Editing a nanobody against a PilZ domain-containing protein

The target is a PilZ domain-containing protein from Halobacillus, or possibly one domain of it.

Target sequence: MRYKRHETLRYKFKDPLPASFKIIKIDDHAVDTTQGHGHIINMSPGGLRLAINLKLPAKQKVQLFVETTILNHSLHFISDVVWTKPVGSTQHYGLIFIDDHHEEIMKILKEYHKKQQSNFLLG

Starting nanobody, numbered sequentially like the target: QVQLQESGGGLVQAGGSLRLSCAASGNIDSFYSMGWYRQAPGKEREFVASILNDVITIYADSVKGRFTISRDNAKNTVYLQMNSLKPEDTAVYYCAVSDTLDPRSPGAQTYWGQGTQVTVSS

Folding the sequences together gives this model.
């Protein structure tokens, strides 16, 4: 059985998370860009959906280095862009992580979800 | 069709500054980068700097910290502020728009300006 229950977890943030990114590879060539900014719409242990104001050509392979902070945990991802979708005036990108972050992300997302429920109940 | 017009080149002493401008006319919606390249006599054209959708920039190592690329979206104009100029910066500087993000390998649909001469005397 190749299906794992925790690998299908995808958390949609009520308030999209601030994130920064760099392009680190275009096709076969490493590049060094300045830092851009955007927001993470949702995240799973294997990838995330990133909203940014950068139009990327469909014919080129692009790797992004993405950074964010969740509950004071600094997270860094090397990711492949696998799809794009225009959403209003922005572009959303589906990213798949190159490195294995599954257990770390599962732990952090479960903790984040519990904290969001506690804040709601305390109101 | 895209047309590019550079301006701002000239003669300057080492340590000086120049600001290049490149005005683009025509439809550039299908292009992903605007940037600057340069070519010294007897050498291959080399990348200098580019700006992608006015969001992020890329610089050649030889100009990092000395050159700054910027864009005025209202005028479809890109600028190259060149500070601390060295005799090695002497070249014809070309503006380009390109259908690729990789500035070191301009794509098949790359439009070039006519070039502007920058000469840095010692």
């Amino acid at each position: 059985m190749r299906y794992k229950r925790h690998e299908t977890l995808r958390y949609k943030f009520k308030d999209p998370l601030p994130a920064s990114f760099k392009i680190i590879k275009i096709d076969d060539h490493a590049v060094d860009t300045t830092q851009g900014h955007g927001h993470i719409i949702n995240m799973s242990p294997g990838g995330l959906r990133l909203a940014i104001n950068l139009k990327l050509p469909a014919k080129q392979k692009v790797q992004l280095f993405v950074e964010t902070t969740i509950l004071n945990h600094s997270l860094h991802f090397i990711s492949d862009v696998v799809w794009t979708k225009p959403v209003g005036s922005t572009q959303h990108y589906g990213l798949i992580f190159i490195d294995d972050h599954h257990e770390e992300i599962m732990k952090i997302l479960k903790e984040y979800h519990k904290k969001q429920q506690s804040n709601f109940l305390l109101g | 069709q895209v047309q590019l017009q550079e301006s701002g080149g000239g003669l300057v002493q080492a340590g000086g500054s120049l600001r290049l401008s490149c005005a683009a006319s025509g439809n550039i919606d299908s292009f992903y980068s605007m940037g600057w390249y340069r070519q010294a006599p007897g050498k291959e054209r080399e990348f200098v700097a580019s700006i992608l959708n006015d969001v992020i920039t890329i610089y050649a190592d030889s100009v990092k910290g000395r050159f700054t690329i910027s864009r005025d979206n209202a005028k479809n104009t890109v600028y190259l502020q060149m500070n601390s100029l060295k005799p090695e910066d002497t070249a014809v500087y070309y503006c380009a728009v390109s259908d690729t993000l990789d500035p070191r390998s301009p794509g098949a649909q790359t439009y070039w300006g006519q070039g502007t001469q920058v000469t840095v005397s010692s």

Every structure and every effect on binding described here is a computed prediction, not a measurement.

Q: Does the T100S edit in CDR3 weaken or strengthen the binder's association with the target?

A: It is predicted to strengthen it, and this mutant becomes the incumbent, the design on which further edits are made. Binder T100 hydrogen bonds to Q60 in a target loop, and serine keeps that bond while shedding a methyl group. The hydroxyl seems to be the useful part, though the unchanged contact does not explain the gain.

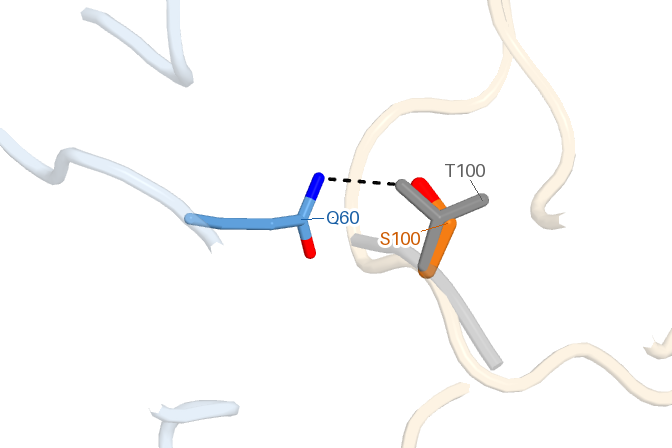
T100S beside target Q60, with the old side chain in gray, the new one in orange and the target's residues in blue. Each close-up shows one of several predicted models, with close polar atoms joined by dashes; a bond that most other predictions lack is treated as absent in the text.

Q: What consequence would you predict for target engagement from N53F in the binder's CDR2?

A: Probably much weaker engagement, so the incumbent stays. Binder N53 rests against target L54 and hydrogen bonds to the backbone of target K55. With phenylalanine, the binder cannot be placed reliably. The ring cannot make that bond and may be too bulky for the space.

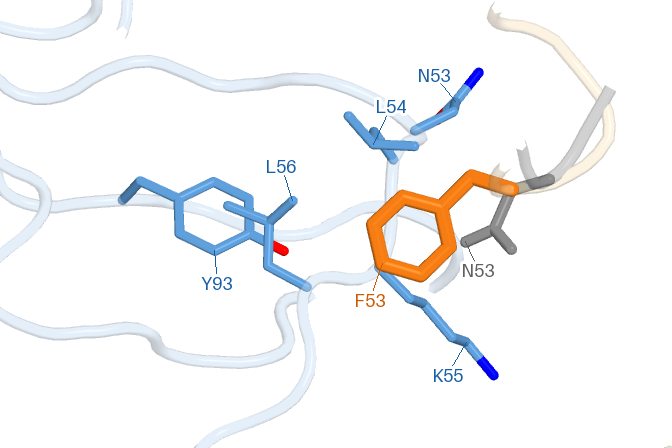
N53F overlaid on the incumbent's pose, with target N53, L54, K55, L56 and Y93.

Q: What's D102S in CDR3 likely to do to binding?

A: Likely diminish it, and the edit is dropped. Binder D102 lies against target I26 and H29 and hydrogen bonds to the histidine. Serine only grazes target Q60, and binder S100 loses its bond to Q60 as well. The shorter side chain may be unable to reach H29.

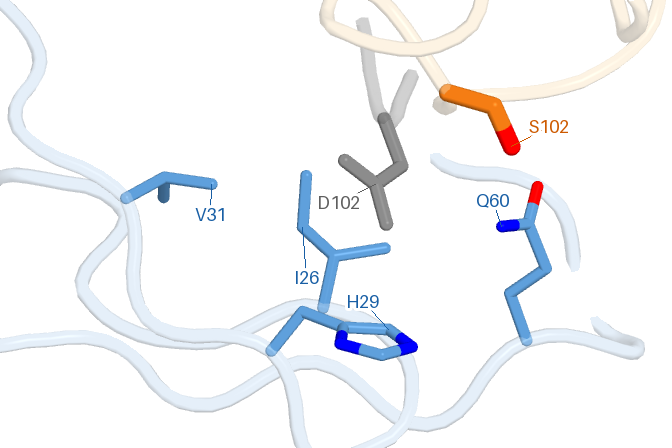
D102S with target I26, H29, V31 and Q60.

Q: Does Y32D in the binder's CDR1 weaken or strengthen the association?

A: It is predicted to weaken it greatly, so tyrosine stays. Binder Y32 covers K55, L56 and P57 in a target loop, while the mutant finds no dependable binding arrangement. Aspartate might seem a partner for the lysine, but this patch apparently prefers a broad ring to a small charged group.

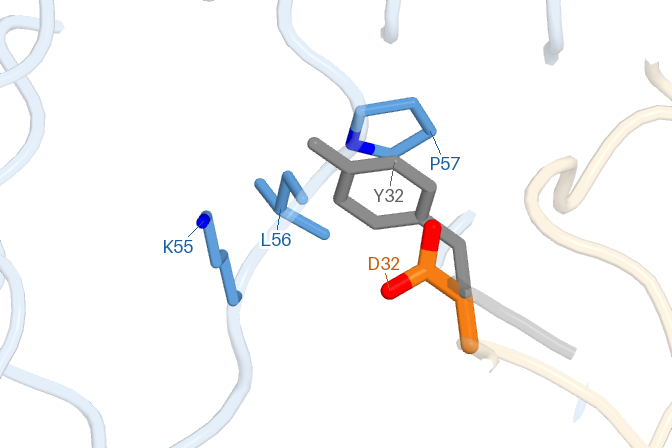
Y32D with target K55, L56 and P57.

Q: How would you expect D102M in CDR3 to affect target engagement?

A: Expect weaker engagement; the incumbent stands. Methionine gives up aspartate's bond to target H29 and only brushes target I26 and V31. Binder V55 gains a backbone hydrogen bond to target T34, but binder I56 comes away from target I23. Nonpolar length seems a poor substitute for the polar contact.

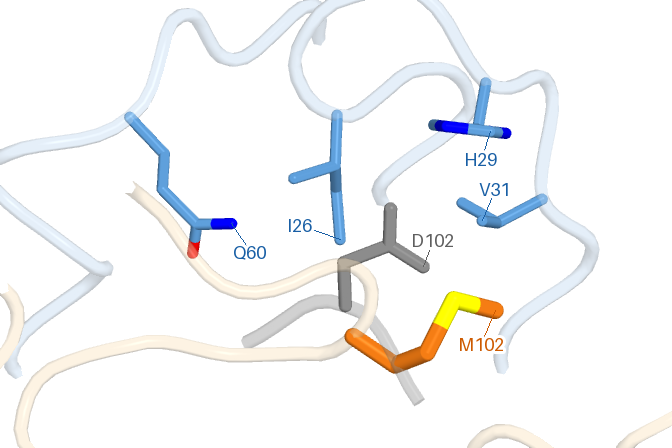
D102M with target I26, H29, V31 and Q60.

Q: What's R104A in CDR3 likely to do to binding?

A: Likely little or nothing, and the incumbent keeps arginine. Binder R104 hydrogen bonds to the backbone of target A30, whereas alanine sits against target H29. Either one contact offsets the other, or neither contributes much.

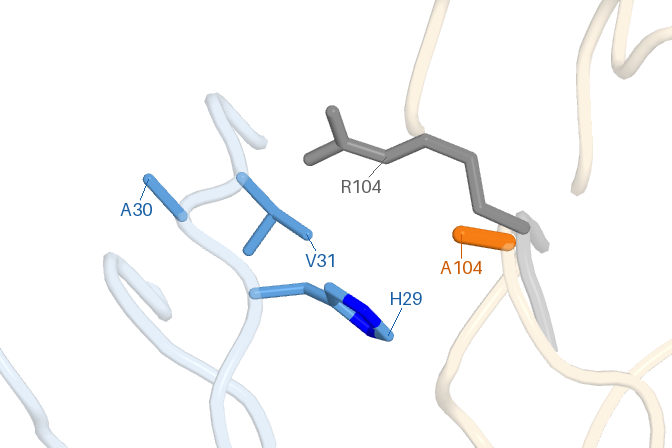
R104A with target H29, A30 and V31.

Q: Is the association weaker or stronger with I56Y in CDR2?

A: Much weaker, by prediction, so the edit is discarded. Binder I56 nestles against target F21 and I23, both strand residues, and T33. Tyrosine leaves the binder's position uncertain. This largely nonpolar patch may have no room for the ring, or no partner for its hydroxyl.

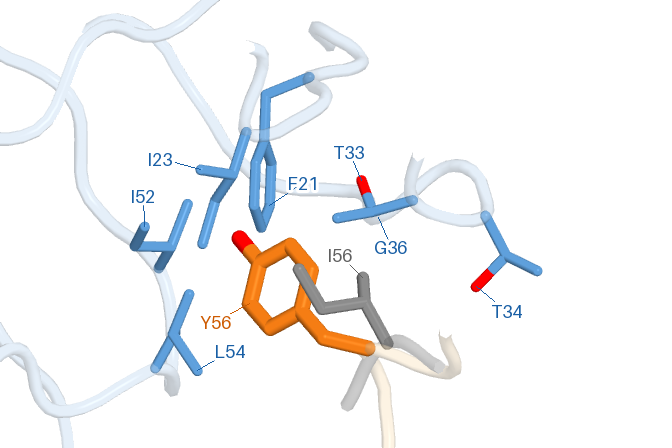
I56Y overlaid on the incumbent's pose, with target residues including F21, I23, T33 and L54.

Q: What consequence would you predict for target engagement from S105G in CDR3?

A: Probably much weaker engagement, so serine stays. Binder S105 only skims target H29, and glycine makes no lasting contact. The larger change is elsewhere: binder Y32 loses target K55, L56 and P57. New contacts from binder F31 to target K55, binder L52 to target L54, and binder V55 to target T34 do not make up the difference. Glycine's flexibility may let the loops settle differently.

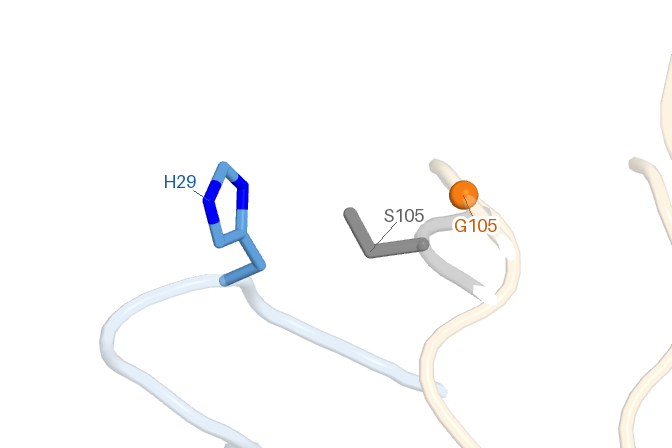
S105G with target H29.

Q: What's I56N in CDR2 likely to do to binding?

A: Likely diminish it sharply, and the incumbent is unchanged. Where isoleucine fits against target F21, I23 and T33, the similarly sized but polar asparagine yields no trustworthy complex. Together with I56Y, this suggests that the position needs a nonpolar side chain of moderate size.

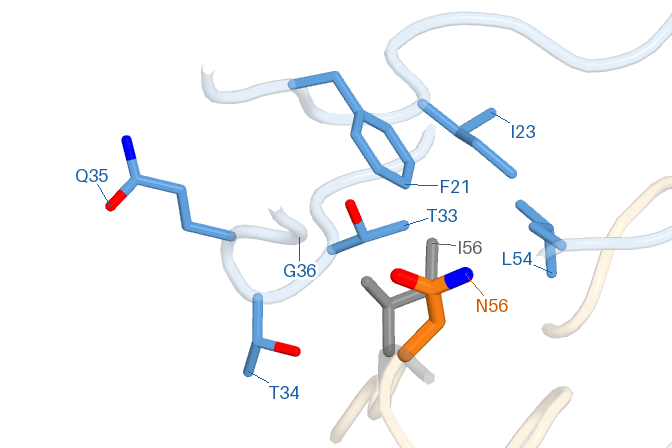
I56N overlaid on the incumbent's pose, with target residues including F21, I23, T33 and L54.

Q: Does D99Y in CDR3 weaken or strengthen the association?

A: It is predicted to weaken it, so aspartate stays. Either side chain makes only glancing contact with target P57 and Q60. In the mutant, binder R104 leans on target H29, and binder D102 comes close to target D27. Repulsion between those two aspartates may contribute to the loss.

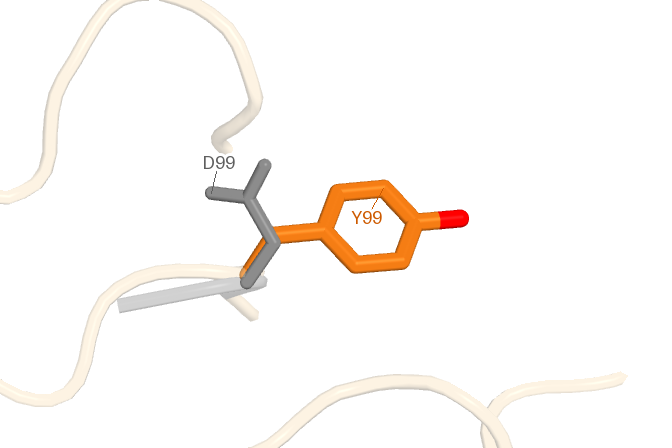
D99Y, with no target residue near enough to be drawn.

Q: How would you expect L101N in CDR3 to affect target engagement?

A: Expect far weaker engagement; the edit is not kept. Binder L101 presses against target I26 and P57 and makes a backbone hydrogen bond to target Q60. The mutant has no reliable placement. Since asparagine could still offer the same backbone, the lost nonpolar packing is the likelier cause.

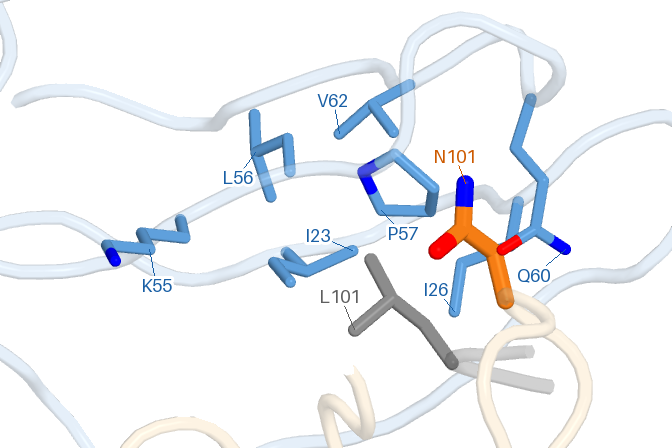
L101N overlaid on the incumbent's pose, with target residues including I26, P57 and Q60.

Q: What's F31N in CDR1 likely to do to binding?

A: Likely diminish it greatly, so phenylalanine stays. Binder F31 has no consistent target contact. Asparagine reaches target K55, and binder V55 gains a backbone hydrogen bond to target T34, but binder Y32 loses target K55, L56 and P57, just as with S105G. F31 may help to hold its neighbor in position.

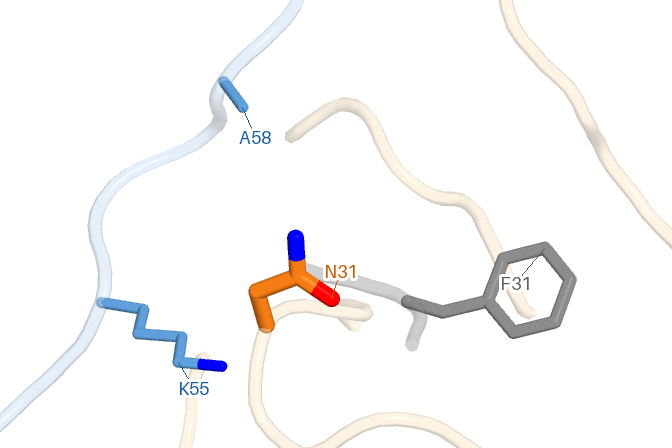
F31N with target K55 and A58, the earlier binder overlaid on the mutant's pose.

Q: Is the association weaker or stronger with T57S in CDR2?

A: Stronger, by prediction, and T57S joins T100S in the incumbent. Serine keeps the backbone hydrogen bonding to target T34, including the main-chain pairing, but loses threonine's side-chain bond. Elsewhere, binder L101 gains contact with target L56. The side-chain bond appears dispensable, and an unbranched residue may let the binder seat more comfortably.

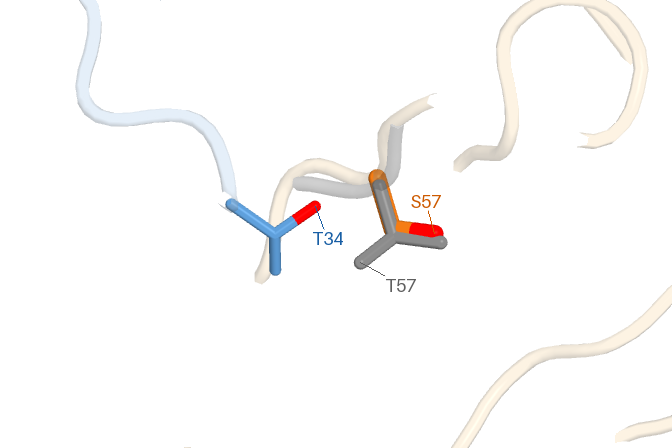
T57S with target T34.

Q: With S57 in place, what would you predict for target engagement from the binder edit N53F?

A: Probably much weaker engagement again, and the incumbent stands. Binder N53 now touches target L54 without bonding to K55, yet phenylalanine still leaves no convincing arrangement. That points more toward the ring's bulk than toward a lost hydrogen bond.

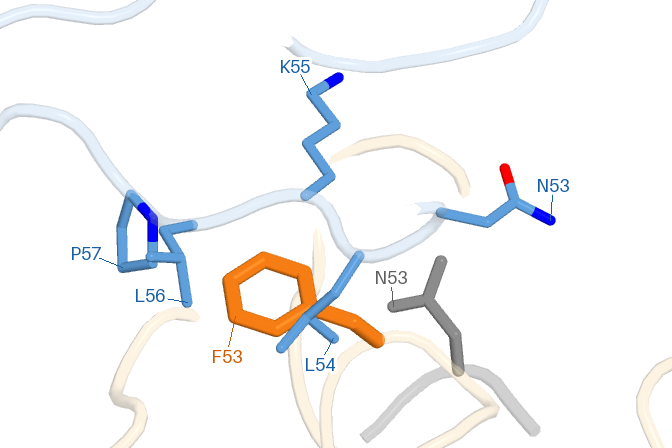
N53F overlaid on the incumbent's pose, with target N53, L54, K55, L56 and P57.

Q: What's N53G in the binder's CDR2 likely to do to binding?

A: Likely enhance it, and N53G joins the incumbent. Glycine retains only a trace of asparagine's contact with target L54. Binder Y59 gains contact with target T34, while binder L101 loses target L56. Removing the side chain may give CDR2 room or freedom to settle, which would also fit phenylalanine's poor showing.

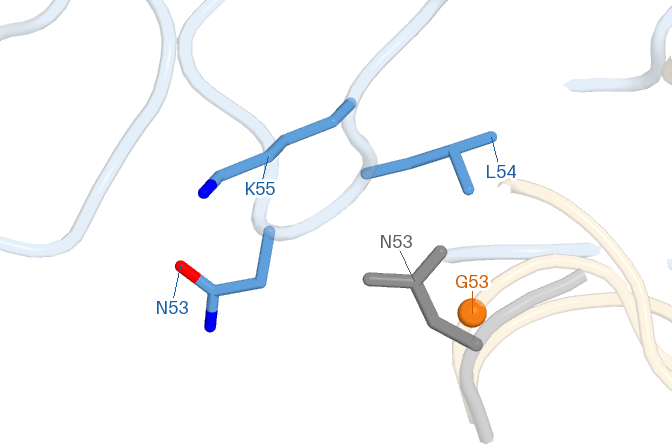
N53G with target N53, L54 and K55.

Q: Does D102N in CDR3 weaken or strengthen the association?

A: It is predicted to weaken it, so aspartate stays. Asparagine has nearly the same shape but no charge. It loses the packing and hydrogen bond with target H29 and only grazes target D27 and Q60, while binder S100 loses its bond to Q60. Since serine and methionine also fall short, the carboxylate itself seems to matter.

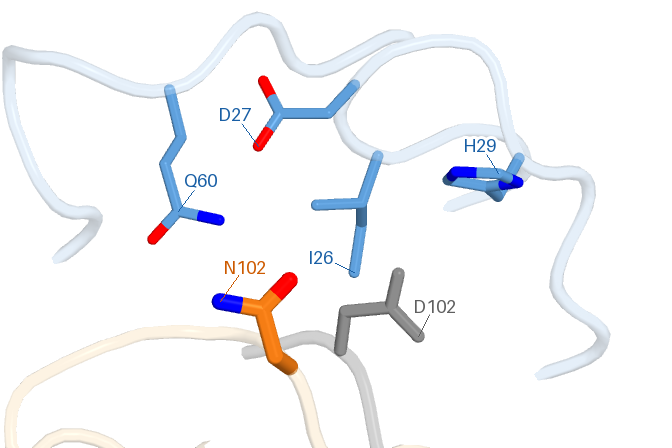
D102N with target I26, D27, H29 and Q60.

Q: How would you expect S33T in the binder's CDR1 to affect target engagement?

A: Expect weaker engagement; the edit is dropped. Neither serine nor threonine keeps a steady hold on the target here, but binder V55 loses target F21 and binder Y59 loses target T34. The added methyl group may nudge CDR2, though no direct contact explains the result.

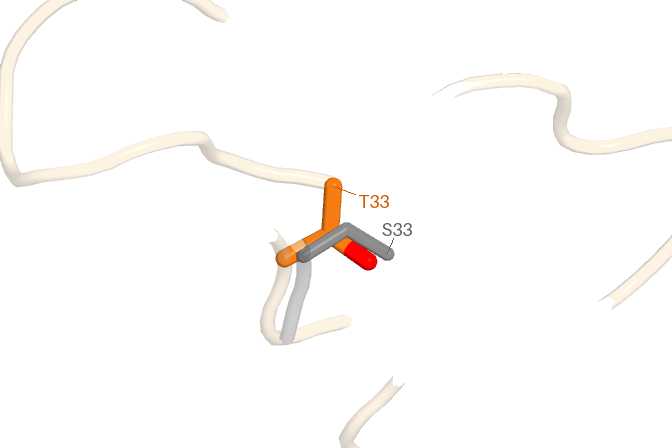
S33T, with no target residue near enough to be drawn.

The best design overall carries N53G, T57S and T100S, and is predicted to bind far better than the starting nanobody, with a confidently modeled interface.

Final sequence: QVQLQESGGGLVQAGGSLRLSCAASGNIDSFYSMGWYRQAPGKEREFVASILGDVISIYADSVKGRFTISRDNAKNTVYLQMNSLKPEDTAVYYCAVSDSLDPRSPGAQTYWGQGTQVTVSS

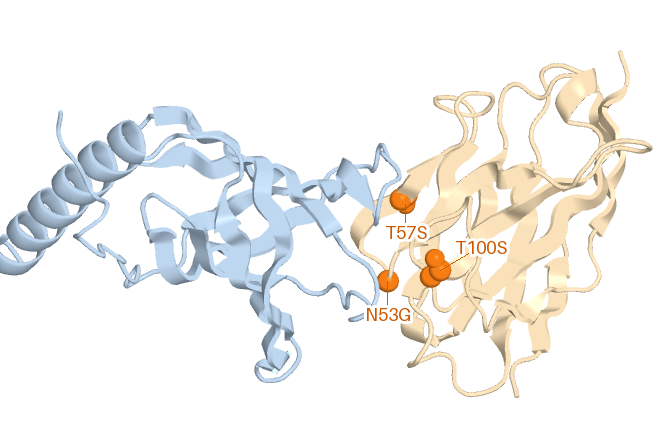
The final complex, with the target in pale blue, the binder in pale orange and the edits N53G, T57S and T100S as orange spheres.

Against this target, the predictions favor nonpolar packing from each binder loop. An aromatic Y32 covers target K55, L56 and P57. A moderately sized aliphatic I56 sits among target F21, I23, T33, T34 and L54, with binder V55 alongside, and an aliphatic L101 meets target I26 and P57.

Around that packing, they favor specific polar partners. The backbone of binder S57 pairs with target T34, the small hydroxyl side chain of binder S100 bonds to target Q60, and the carboxylate of binder D102 bonds to target H29. The final model also has binder I58 and Y59 against target T33 and T34, and salt bridges from binder K64 to target D32 and from binder D99 to target K59, though no mutant isolates the worth of these contacts.

The predictions also favor small residues at binder positions 53, 57 and 100. They argue against a bulky ring at 53 or 56, small polar replacements at 32, 56 or 101, and giving up aspartate at 99 or 102. They likewise favor keeping binder F31, S33 and S105, which have little contact with the target themselves but appear to support the residues that do.